# Designing a minibinder against a bacterial short-chain dehydrogenase

Target, a bacterial short-chain dehydrogenase: MDLGIEGKVALVTAATRGIGLGIAQALAKEGARVSVVARTESEVKRVAESIRGFGVAADVTTEEGCRKGVDETVRNLGPIEILVNNFGARAGTSWRDTGPNELEAAFAGNVVVSARMTQLVLPGMVERGWGRIVVITSVYGRESGGAPAYNAAKAAEISMVKSLAQDVAAKGVTVNSIAPGSILWEGGGWHRRQQADPEGIAEFVRQEMPTGRFGTVDEVAAVVAFVCSRQASLLTGACIPVDGTQGRSNT

Starting binder, 89 residues: GSDDDDDDEDFEKLIKSQRDIARDLVKSENSDADTSEDDIDDIEYANFLLRKHGKSPQLLAKLLKSVRQGNDDFRDIIDDDDDDDDFFN

Structure prediction before any mutation:
């Protein structure tokens, strides 16, 4: 199936490792012209070279960083047609250490980042009559199980995606979220836990992962790439779990 | 019921695991990492271990605070948690 995104300019945040890197690689493999945005210049350059794309060293938690990421991408690749909001952040670990500051920080580091990046690219998408916006959320935006402030922020992203999708549906722009489950990748949190406690992680997988394994970055990235395709033009306003049914929510 | 020796060994394994996770969380906060989402996996695993042993998720927050303050003796903190199973007490 030809996804019809060859030559489309894509921007992916937090794209130098993990799920973001996998998404950037999958979009590049489909012929998109990919800009990766992350804070560490050496990592951004390395990834950009590896996918024959572009890279911007910027801190998307700031208005200046968001603007830099978008403006340099537009200058070098052209108007942004695909935006993947993959950056996210945690604040607090449990309700005992989660107060207003942690809730505000989690909201800022997830919802506000995605909203700023979206607001910068959306007018151009609407003017051109075509666009794809994806927000990487989490199964913890759909049900409890993670850190309270993070869960709340991820739930807010799901709601924001639906609202925006309704506003721009007639303009040829789709807006969706992808909710990954527990994903294993080299250097990630589950990889570190598996190295530190292989027997405990095997028990976790047996009890918590219905597939009997962690998901892979490629499995998430493939869904994101399809959601960005020409064929996905009627798929909008959705929160799509990619979790091997790890989550228990029916919707 | 299980033997007291088995319960003590399981409890000591829990504490060692939670201490190591708390130390990793503190190191992650001092990192110049691109995102802090990776440590959600650490918290998820810690909460799984706490549930498996019938312990409150608030125990991790207490251990994290202790590590930040440089306190290596977690026994006193755990004893307080046994008297205070949630933050409403």
């Amino acid at each position: 199936m030809d996804l019809g995104i060859e030559g489309k300019v894509a921007l992916v945040t937090a794209a130098t490792r993990g799920i973001g890197l996998g998404i950037a690689q999958a979009l590049a493999k489909e012929g998109a012209r990919v800009s990766v945005v992350a804070r560490t210049e050496s990592e951004v350059k390395r990834v950009a070279e590896s996918i024959r794309g572009f890279g911007v060293a910027a801190d998307v938690t700031t208005e200046e960083g968001c603007r830099k990421g978008v403006d340099e991408t537009v200058r070098n690749l052209g108007p942004i047609e695909i935006l993947v909001n993959n950056f996210g952040a945690r604040a607090g670990t449990s309700w005992r250490d989660t107060g207003p500051n942690e809730l505000e920080a989690a909201f800022a580091g997830n919802v506000v980042v995605s909203a700023r990046m979206t607001q910068l690219v959306l007018p151009g998408m609407v003017e051109r009559g075509w666009g794809r916006i994806v927000v990487i959320t989490s199964v913890y935006g759909r049900e409890s199980g993670g850190a309270p402030a993070y869960n709340a922020a991820k739930a807010a992203e799901i709601s924001m995606v639906k609202s925006l999708a309704q506003d721009v549906a007639a303009k040829g722009v789709t807006v969706n979220s992808i909710a990954p489950g527990s994903i294993l990748w080299e250097g990630g949190g589950w990889h570190r836990r598996q190295q530190a406690d292989p027997e405990g992680i095997a028990e976790f997988v047996r009890q918590e992962m219905p597939t009997g394994r962690f998901g892979t970055v490629d499995e998430v990235a493939a869904v994101v790439a399809f959601v960005c395709s020409r064929q996905a033009s009627l798929l909008t306003g959705a929160c799509i779990p990619v979790d091997g049914t790890q989550g228990r929510s029916n919707t | 019921g299980s033997d007291d020796d088995d319960d003590d060994e399981d409890f000591e394994k829990l504490i060692k695991s939670q201490r190591d996770i708390a130390r990793d969380l503190v190191k992650s906060e001092n990192s110049d990492a691109d995102t802090s989402e990776d440590d959600i996996d650490d918290i998820e695993y810690a909460n799984f271990l706490l549930r498996k042993h019938g312990k409150s998720p608030q125990l991790l927050a207490k251990l994290l605070k202790s590590v930040r303050q440089g306190n290596d003796d977690f026994r006193d903190i755990i004893d307080d948690d046994d008297d205070d199973d949630d933050f409403f007490n």

The binder lays helix 2 across a site containing the target's Tyr140, Tyr150, Trp190 and Phe204, bordered by its Arg17, Arg39, Arg90, Arg96, Arg192 and Arg193. Helices 1 and 3, a loop and the tail touch the edges. Nothing here is measured: structures and effects on binding all come from a model. Each trial alters the baseline, the best design so far.

## The loop and helix 2

Q: Say what Asp32Gln/Ala33Ile/Asp39Asn/Leu64Met does to the interaction with the target.

A: It is predicted to loosen it greatly, leaving no reliable pose. In the baseline, the binder's Asp32 and Asp39 form salt bridges with the target's Arg39 and Arg90. Binder Ala33 hydrogen bonds to that same Arg39 through its backbone, while binder Leu64 is peripheral. Neutralizing acids that face arginines plausibly hurts, though no change is tested alone.

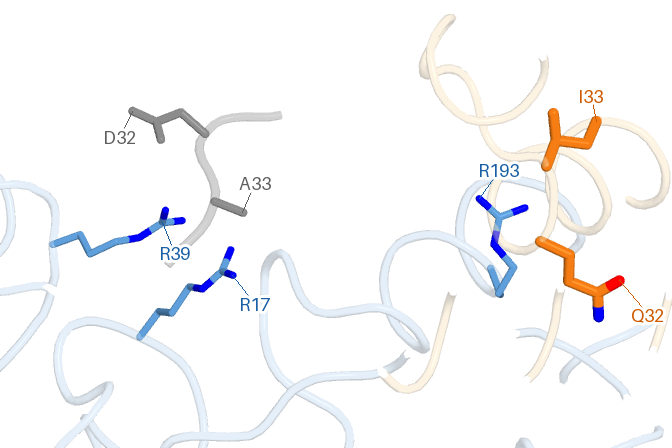
Ala33Ile and Asp32Gln, laid onto the earlier pose near Arg17, Arg39 and Arg193, with old side chains gray, new ones orange and target residues blue. In every panel, a dashed line is a polar contact in that particular model; the discussion ignores those that don't recur across predictions.

Q: Would Tyr45Ser/Lys62Trp likely compromise the binder's hold on the target?

A: Yes, severely, the model suggests, and it cannot place the variant with confidence. Binder Tyr45 fills a pocket formed by the target's Trp190, Arg193, Gly200, Ile201 and Phe204, and hydrogen bonds to its Asp197. Serine would leave that space largely empty. Replacing Lys62, which rests on target Arg96 from helix 3, may also contribute.

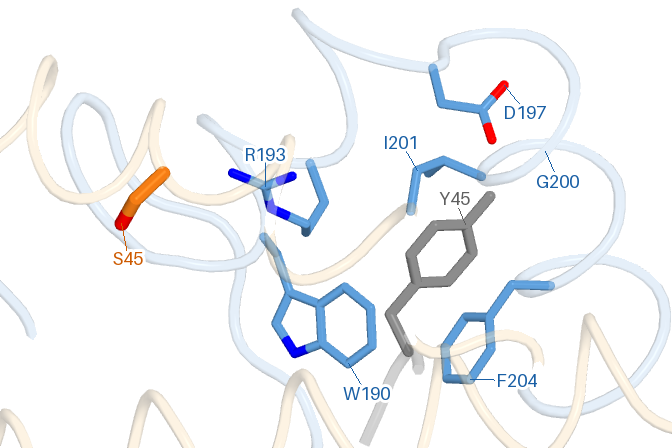
Tyr45Ser, laid onto the earlier pose among target Trp190, Arg193, Ile201 and Phe204.

Q: Suppose Leu25Trp/Glu37Leu were present. Would this become a poorer binder?

A: Yes, a far poorer one by prediction, with no dependable pose. Binder Glu37, early in helix 2, hydrogen bonds to target Tyr150 and pairs with target Lys154. Leucine can do neither. Binder Leu25 only grazes the target's Arg90 and Thr93 from helix 1, but a bulky tryptophan there could add its own cost.

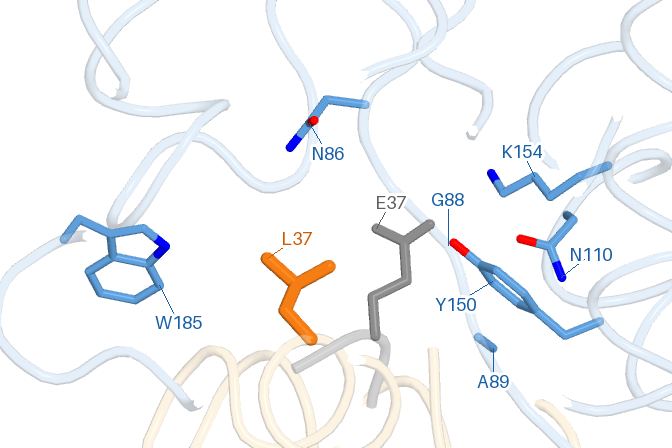
Glu37Leu with target Gly88, Tyr150, Lys154 and Trp185.

Q: With Glu37Leu/Ile43Ser, is binding tightened or loosened?

A: Greatly loosened, by the look of the model, which again settles on no pose. Serine would give up much of the surface that binder Ile43 presses against target Arg90 and Thr93. Glu37Leu has now fared badly with different partners, which points to a need for the glutamate's polar contacts without proving it.

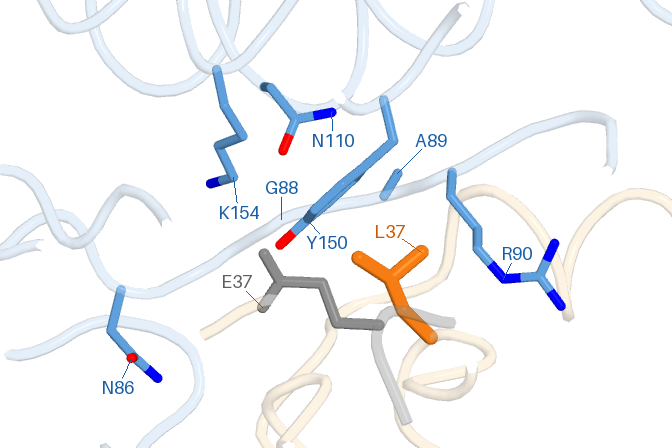
Glu37Leu with target Gly88, Arg90, Tyr150 and Lys154.

## Helix 2 and its neighbours

Q: Could you say whether Asp34Leu/Ile43Trp is favourable for binding?

A: It is predicted to be unfavourable. In the binder's loop, Asp34 only brushes the target, including Arg17 and Arg39, whereas leucine rests on target Thr61 and Phe87. Binder Trp43 trades packing on target Arg90 for Gly145, Gly146 and Ala147, and hydrogen bonds to the target's Thr93 backbone.

Binder Ala33 and Thr35 lose hydrogen bonds, while others appear elsewhere. The contacts do not clearly explain the decline, but added hydrophobic bulk is evidently no guarantee of improvement.

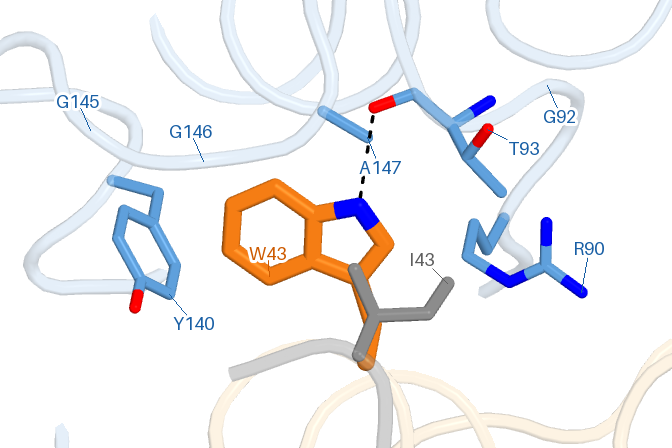
Ile43Trp with target Arg90, Thr93, Gly145 and Ala147.

Q: Judge the Asp32Glu/Tyr45Val variant: does binding drop?

A: Yes, predicted binding drops steeply, and no trustworthy pose remains. Glutamate keeps the charge that binder Asp32 offers target Arg39, although with a longer reach. Valine seems the likelier problem: it is too short to replace a ring between target Trp190 and Phe204, and its branching suits a helix poorly.

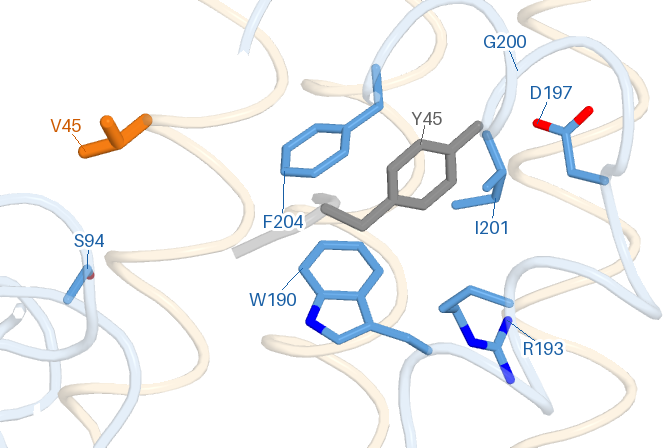
Tyr45Val, laid onto the earlier pose among target Trp190, Arg193, Ile201 and Phe204.

Q: Say what Ala33Tyr/Lys62Gln does to the interaction.

A: It loosens it sharply in the model, leaving the placement uncertain. Binder Ala33 contacts target Arg39 through its backbone, which tyrosine could in principle preserve. Glutamine removes the like-charge pairing of binder Lys62 with target Arg96. The old contacts therefore offer no clear explanation, though a large ring might disturb the loop.

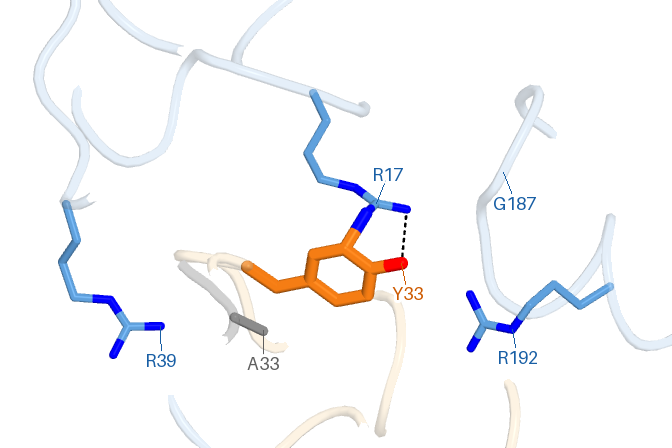
Ala33Tyr with target Arg17, Arg39 and Arg192.

Q: Would Glu44Gln/Tyr45Phe likely compromise the binder's hold?

A: Unlikely; the hold is predicted to tighten, and this variant becomes the baseline. Binder Phe45 keeps the pocket packing, and now rests against target Asp197 instead of hydrogen bonding to it. Binder Gln44 still lies on the target's Tyr140, Trp190 and Phe204 and hydrogen bonds to Tyr140, but loses the bonds to its Ser182 and Gln246.

Elsewhere, binder Lys13 gains a salt bridge to target Glu199, and binder Glu29 loses one to target Arg90. Less polar side chains may be easier to bury among these rings, but the credit belongs to the pair.

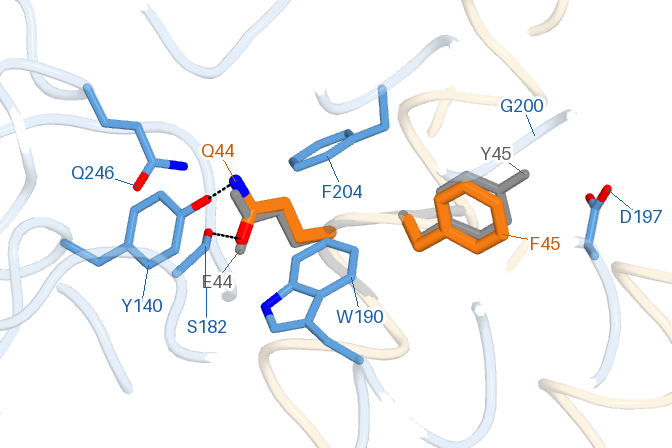
Tyr45Phe and Glu44Gln with target Tyr140, Ser182, Trp190, Asp197 and Phe204.

## The arginine border

Q: Suppose Ala33Ser/Glu37Arg/Phe48Gln/Gln58Gly were present. Would this become a poorer binder?

A: Yes, a much poorer one is expected, with no convincing pose. Binder Glu37 now lies against target Ile19, and arginine would bring positive charge into an already basic site. Binder Phe48 would lose the ring that covers target Phe204, and glycine cannot make Gln58's side-chain contacts around target Ser94 and Arg96. Any of these could outweigh the small change in the loop.

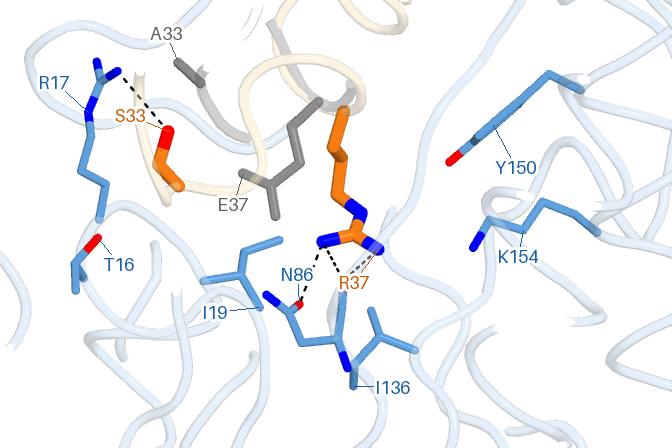
Glu37Arg and Ala33Ser with target Arg17, Ile19, Tyr150 and Lys154.

Q: With Glu37Tyr/Asp38Leu/Leu64Trp/Asn89Ser, is binding tightened or loosened?

A: Much loosened, according to a prediction that yields no secure pose. Binder Asp38 forms salt bridges with target Arg17 and Arg192, which leucine cannot replace, and the neighbouring acid at 37 disappears too. The binder's Leu64 and Asn89 hardly reach the target, so the lost acids are the more obvious suspects.

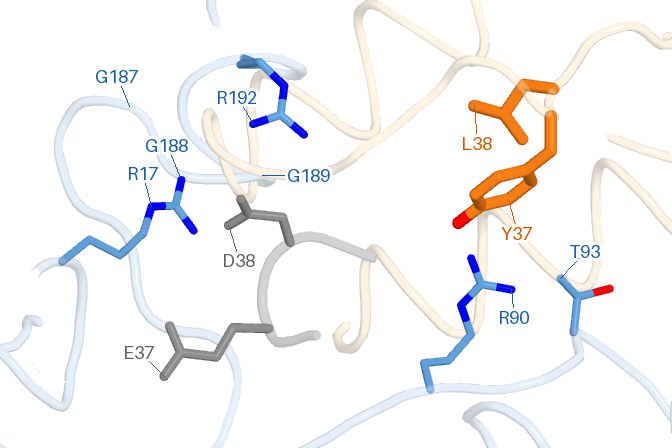
Asp38Leu and Glu37Tyr, laid onto the earlier pose near target Arg17, Gly189 and Arg192.

Q: Could you say whether Ala33Glu/Phe88Met is favourable for binding?

A: It is predicted to be neutral, so the baseline stays. Binder Glu33 keeps the backbone hydrogen bond to target Arg39 without adding a salt bridge. In the tail, Phe88 rests on target Trp95, whereas methionine only skims target Arg96. Both changes seem tolerated, unless their effects cancel.

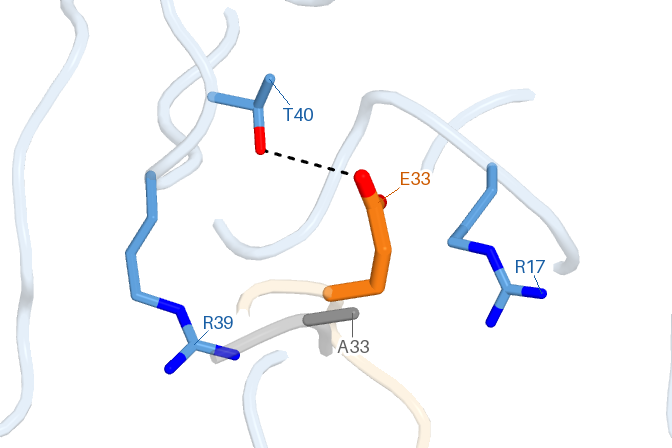
Ala33Glu with target Arg17, Arg39 and Thr40.

Q: Judge the Ala33Glu/Ile40Glu/Asp42Asn/Ala61Pro variant: does binding drop?

A: No, predicted binding climbs, and all four changes enter the baseline. Binder Glu33 now adds a salt bridge to target Arg17. Binder Glu40 gives up isoleucine's contact with target Arg90, but still packs on the target's Tyr140 and Tyr150 and gains hydrogen bonds to its Ser138 and Tyr150. Those hydroxyls plausibly suit a carboxylate.

Binder Asn42 replaces salt bridges to target Arg192 and Arg193 with a hydrogen bond to Arg193, so not every acid is indispensable. In helix 3, Pro61 adds target Ser94 to alanine's packing on Arg96 and Asp97. No single change can claim the gain.

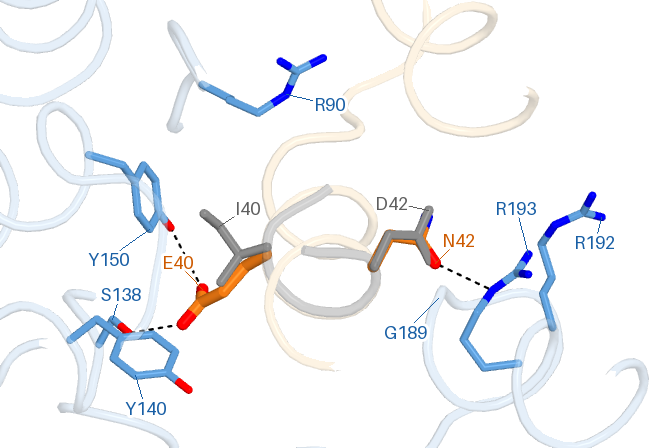
Ile40Glu and Asp42Asn with target Ser138, Tyr140, Tyr150, Arg192 and Arg193.

## The aromatic patch and the tail

Q: Say what Phe45Leu/Lys62Glu does to the interaction.

A: It is predicted to loosen it. Binder Leu45 still touches the target's Trp190, Arg193, Ile201 and Phe204, but no longer its Asp197 or Gly200, which suggests an underfilled pocket. Binder Glu62 might be expected to attract target Arg96, yet it makes no lasting contact and loses lysine's packing there. Either change could be responsible.

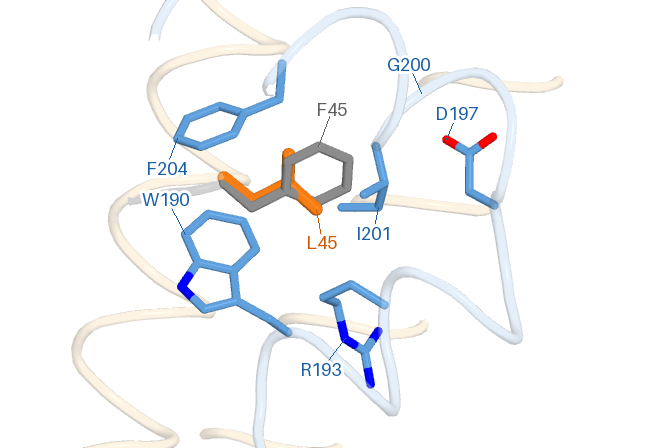
Phe45Leu with target Trp190, Asp197, Gly200 and Phe204.

Q: Would Asp10Ala/Phe87Glu likely compromise the binder's hold?

A: Unlikely; the modelled hold stays about the same, and the baseline is unchanged. Binder position 10, in helix 1, has no stable target contact before or after. The binder's Phe87 lies on target Trp95 and Arg96, while glutamate merely grazes Arg96. This tail packing appears to contribute little.

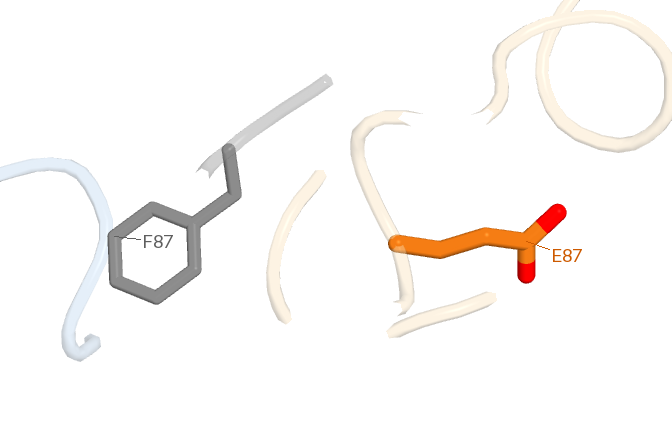
Phe87Glu, with the old binder laid onto the new pose and no target residue close enough to draw.

Q: Suppose Phe48Ile/Leu60Phe were present. Would this become a poorer binder?

A: Yes, a far poorer one in the prediction. Binder Phe48 spans the target's Glu203, Phe204, Gln207 and Glu208, but isoleucine reaches only Phe204. Binder position 60 touches target Thr93 with either side chain. Hydrogen bonds from the binder's Ser17, Leu25 and Asp32 also vanish, despite new contacts at 38 and 40. Losing the broad ring at 48 is the likeliest cause, though it is not isolated.

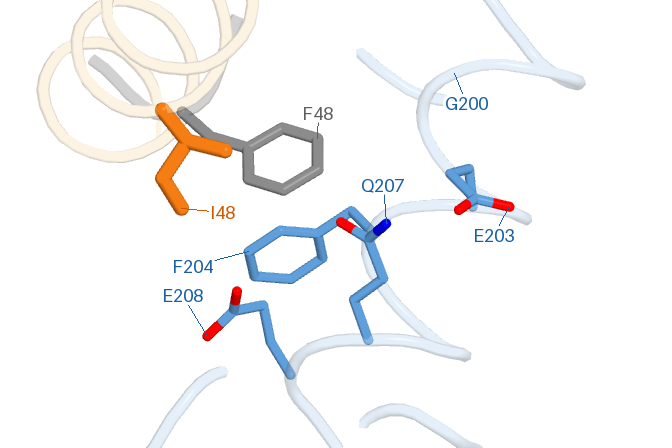
Phe48Ile with target Glu203, Phe204, Gln207 and Glu208.

Q: With Lys16Arg/Phe87Met, is binding tightened or loosened?

A: Seemingly neither, in the model, so neither change is kept. Binder Lys16 scarcely meets target Ala196, and arginine makes no steady contact. Binder Met87 keeps the packing on target Arg96 but leaves Trp95, again suggesting a permissive tail.

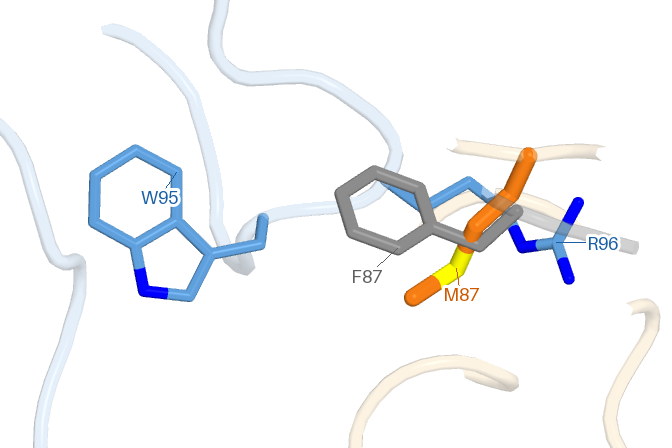
Phe87Met with target Trp95 and Arg96.

## What the target wants

The best design overall carries Ala33Glu/Ile40Glu/Asp42Asn/Glu44Gln/Tyr45Phe/Ala61Pro and has a confidently predicted interface.

Final binder: GSDDDDDDEDFEKLIKSQRDIARDLVKSENSDEDTSEDDEDNIQFANFLLRKHGKSPQLLPKLLKSVRQGNDDFRDIIDDDDDDDDFFN

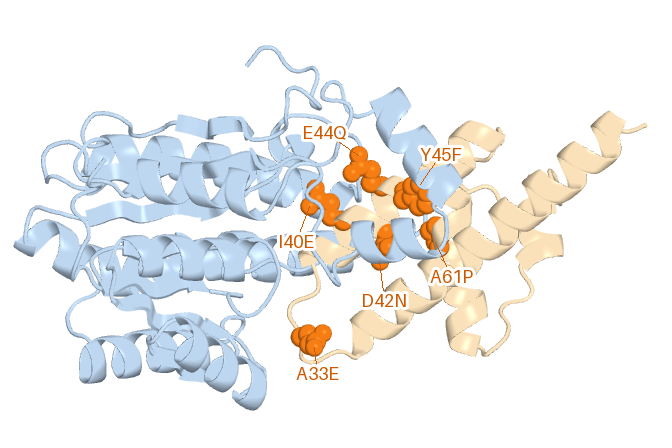
The final complex, with the target pale blue, the binder pale orange and side chains that differ from the start as orange spheres.

The predictions favor an interface carried by helix 2, with aromatic rings at binder positions 45 and 48 against the target's Trp190 and Phe204 region. Beside them, they favor the combination of Gln44 and Glu40, which offers both packing and hydrogen bonds to the target's tyrosines, with Ile43 against target Arg90 and Thr93. The best design also has Asn42 facing target Arg193 and Pro61 near target Arg96.

Acids at binder positions 24, 29, 33, 34, 38 and 39 meet the target's arginines, and binder Glu37 ends up hydrogen bonding to target Trp185 and the Ile19 backbone. Binder positions 10, 16, 87 and 88 appear tolerant.

Because changes always come in groups, the cautions are inferences. The predictions argue against smaller, non-aromatic residues at binder positions 45 and 48, against replacing Glu37, and against stripping acids from the loop and the start of helix 2 in favor of hydrophobic bulk.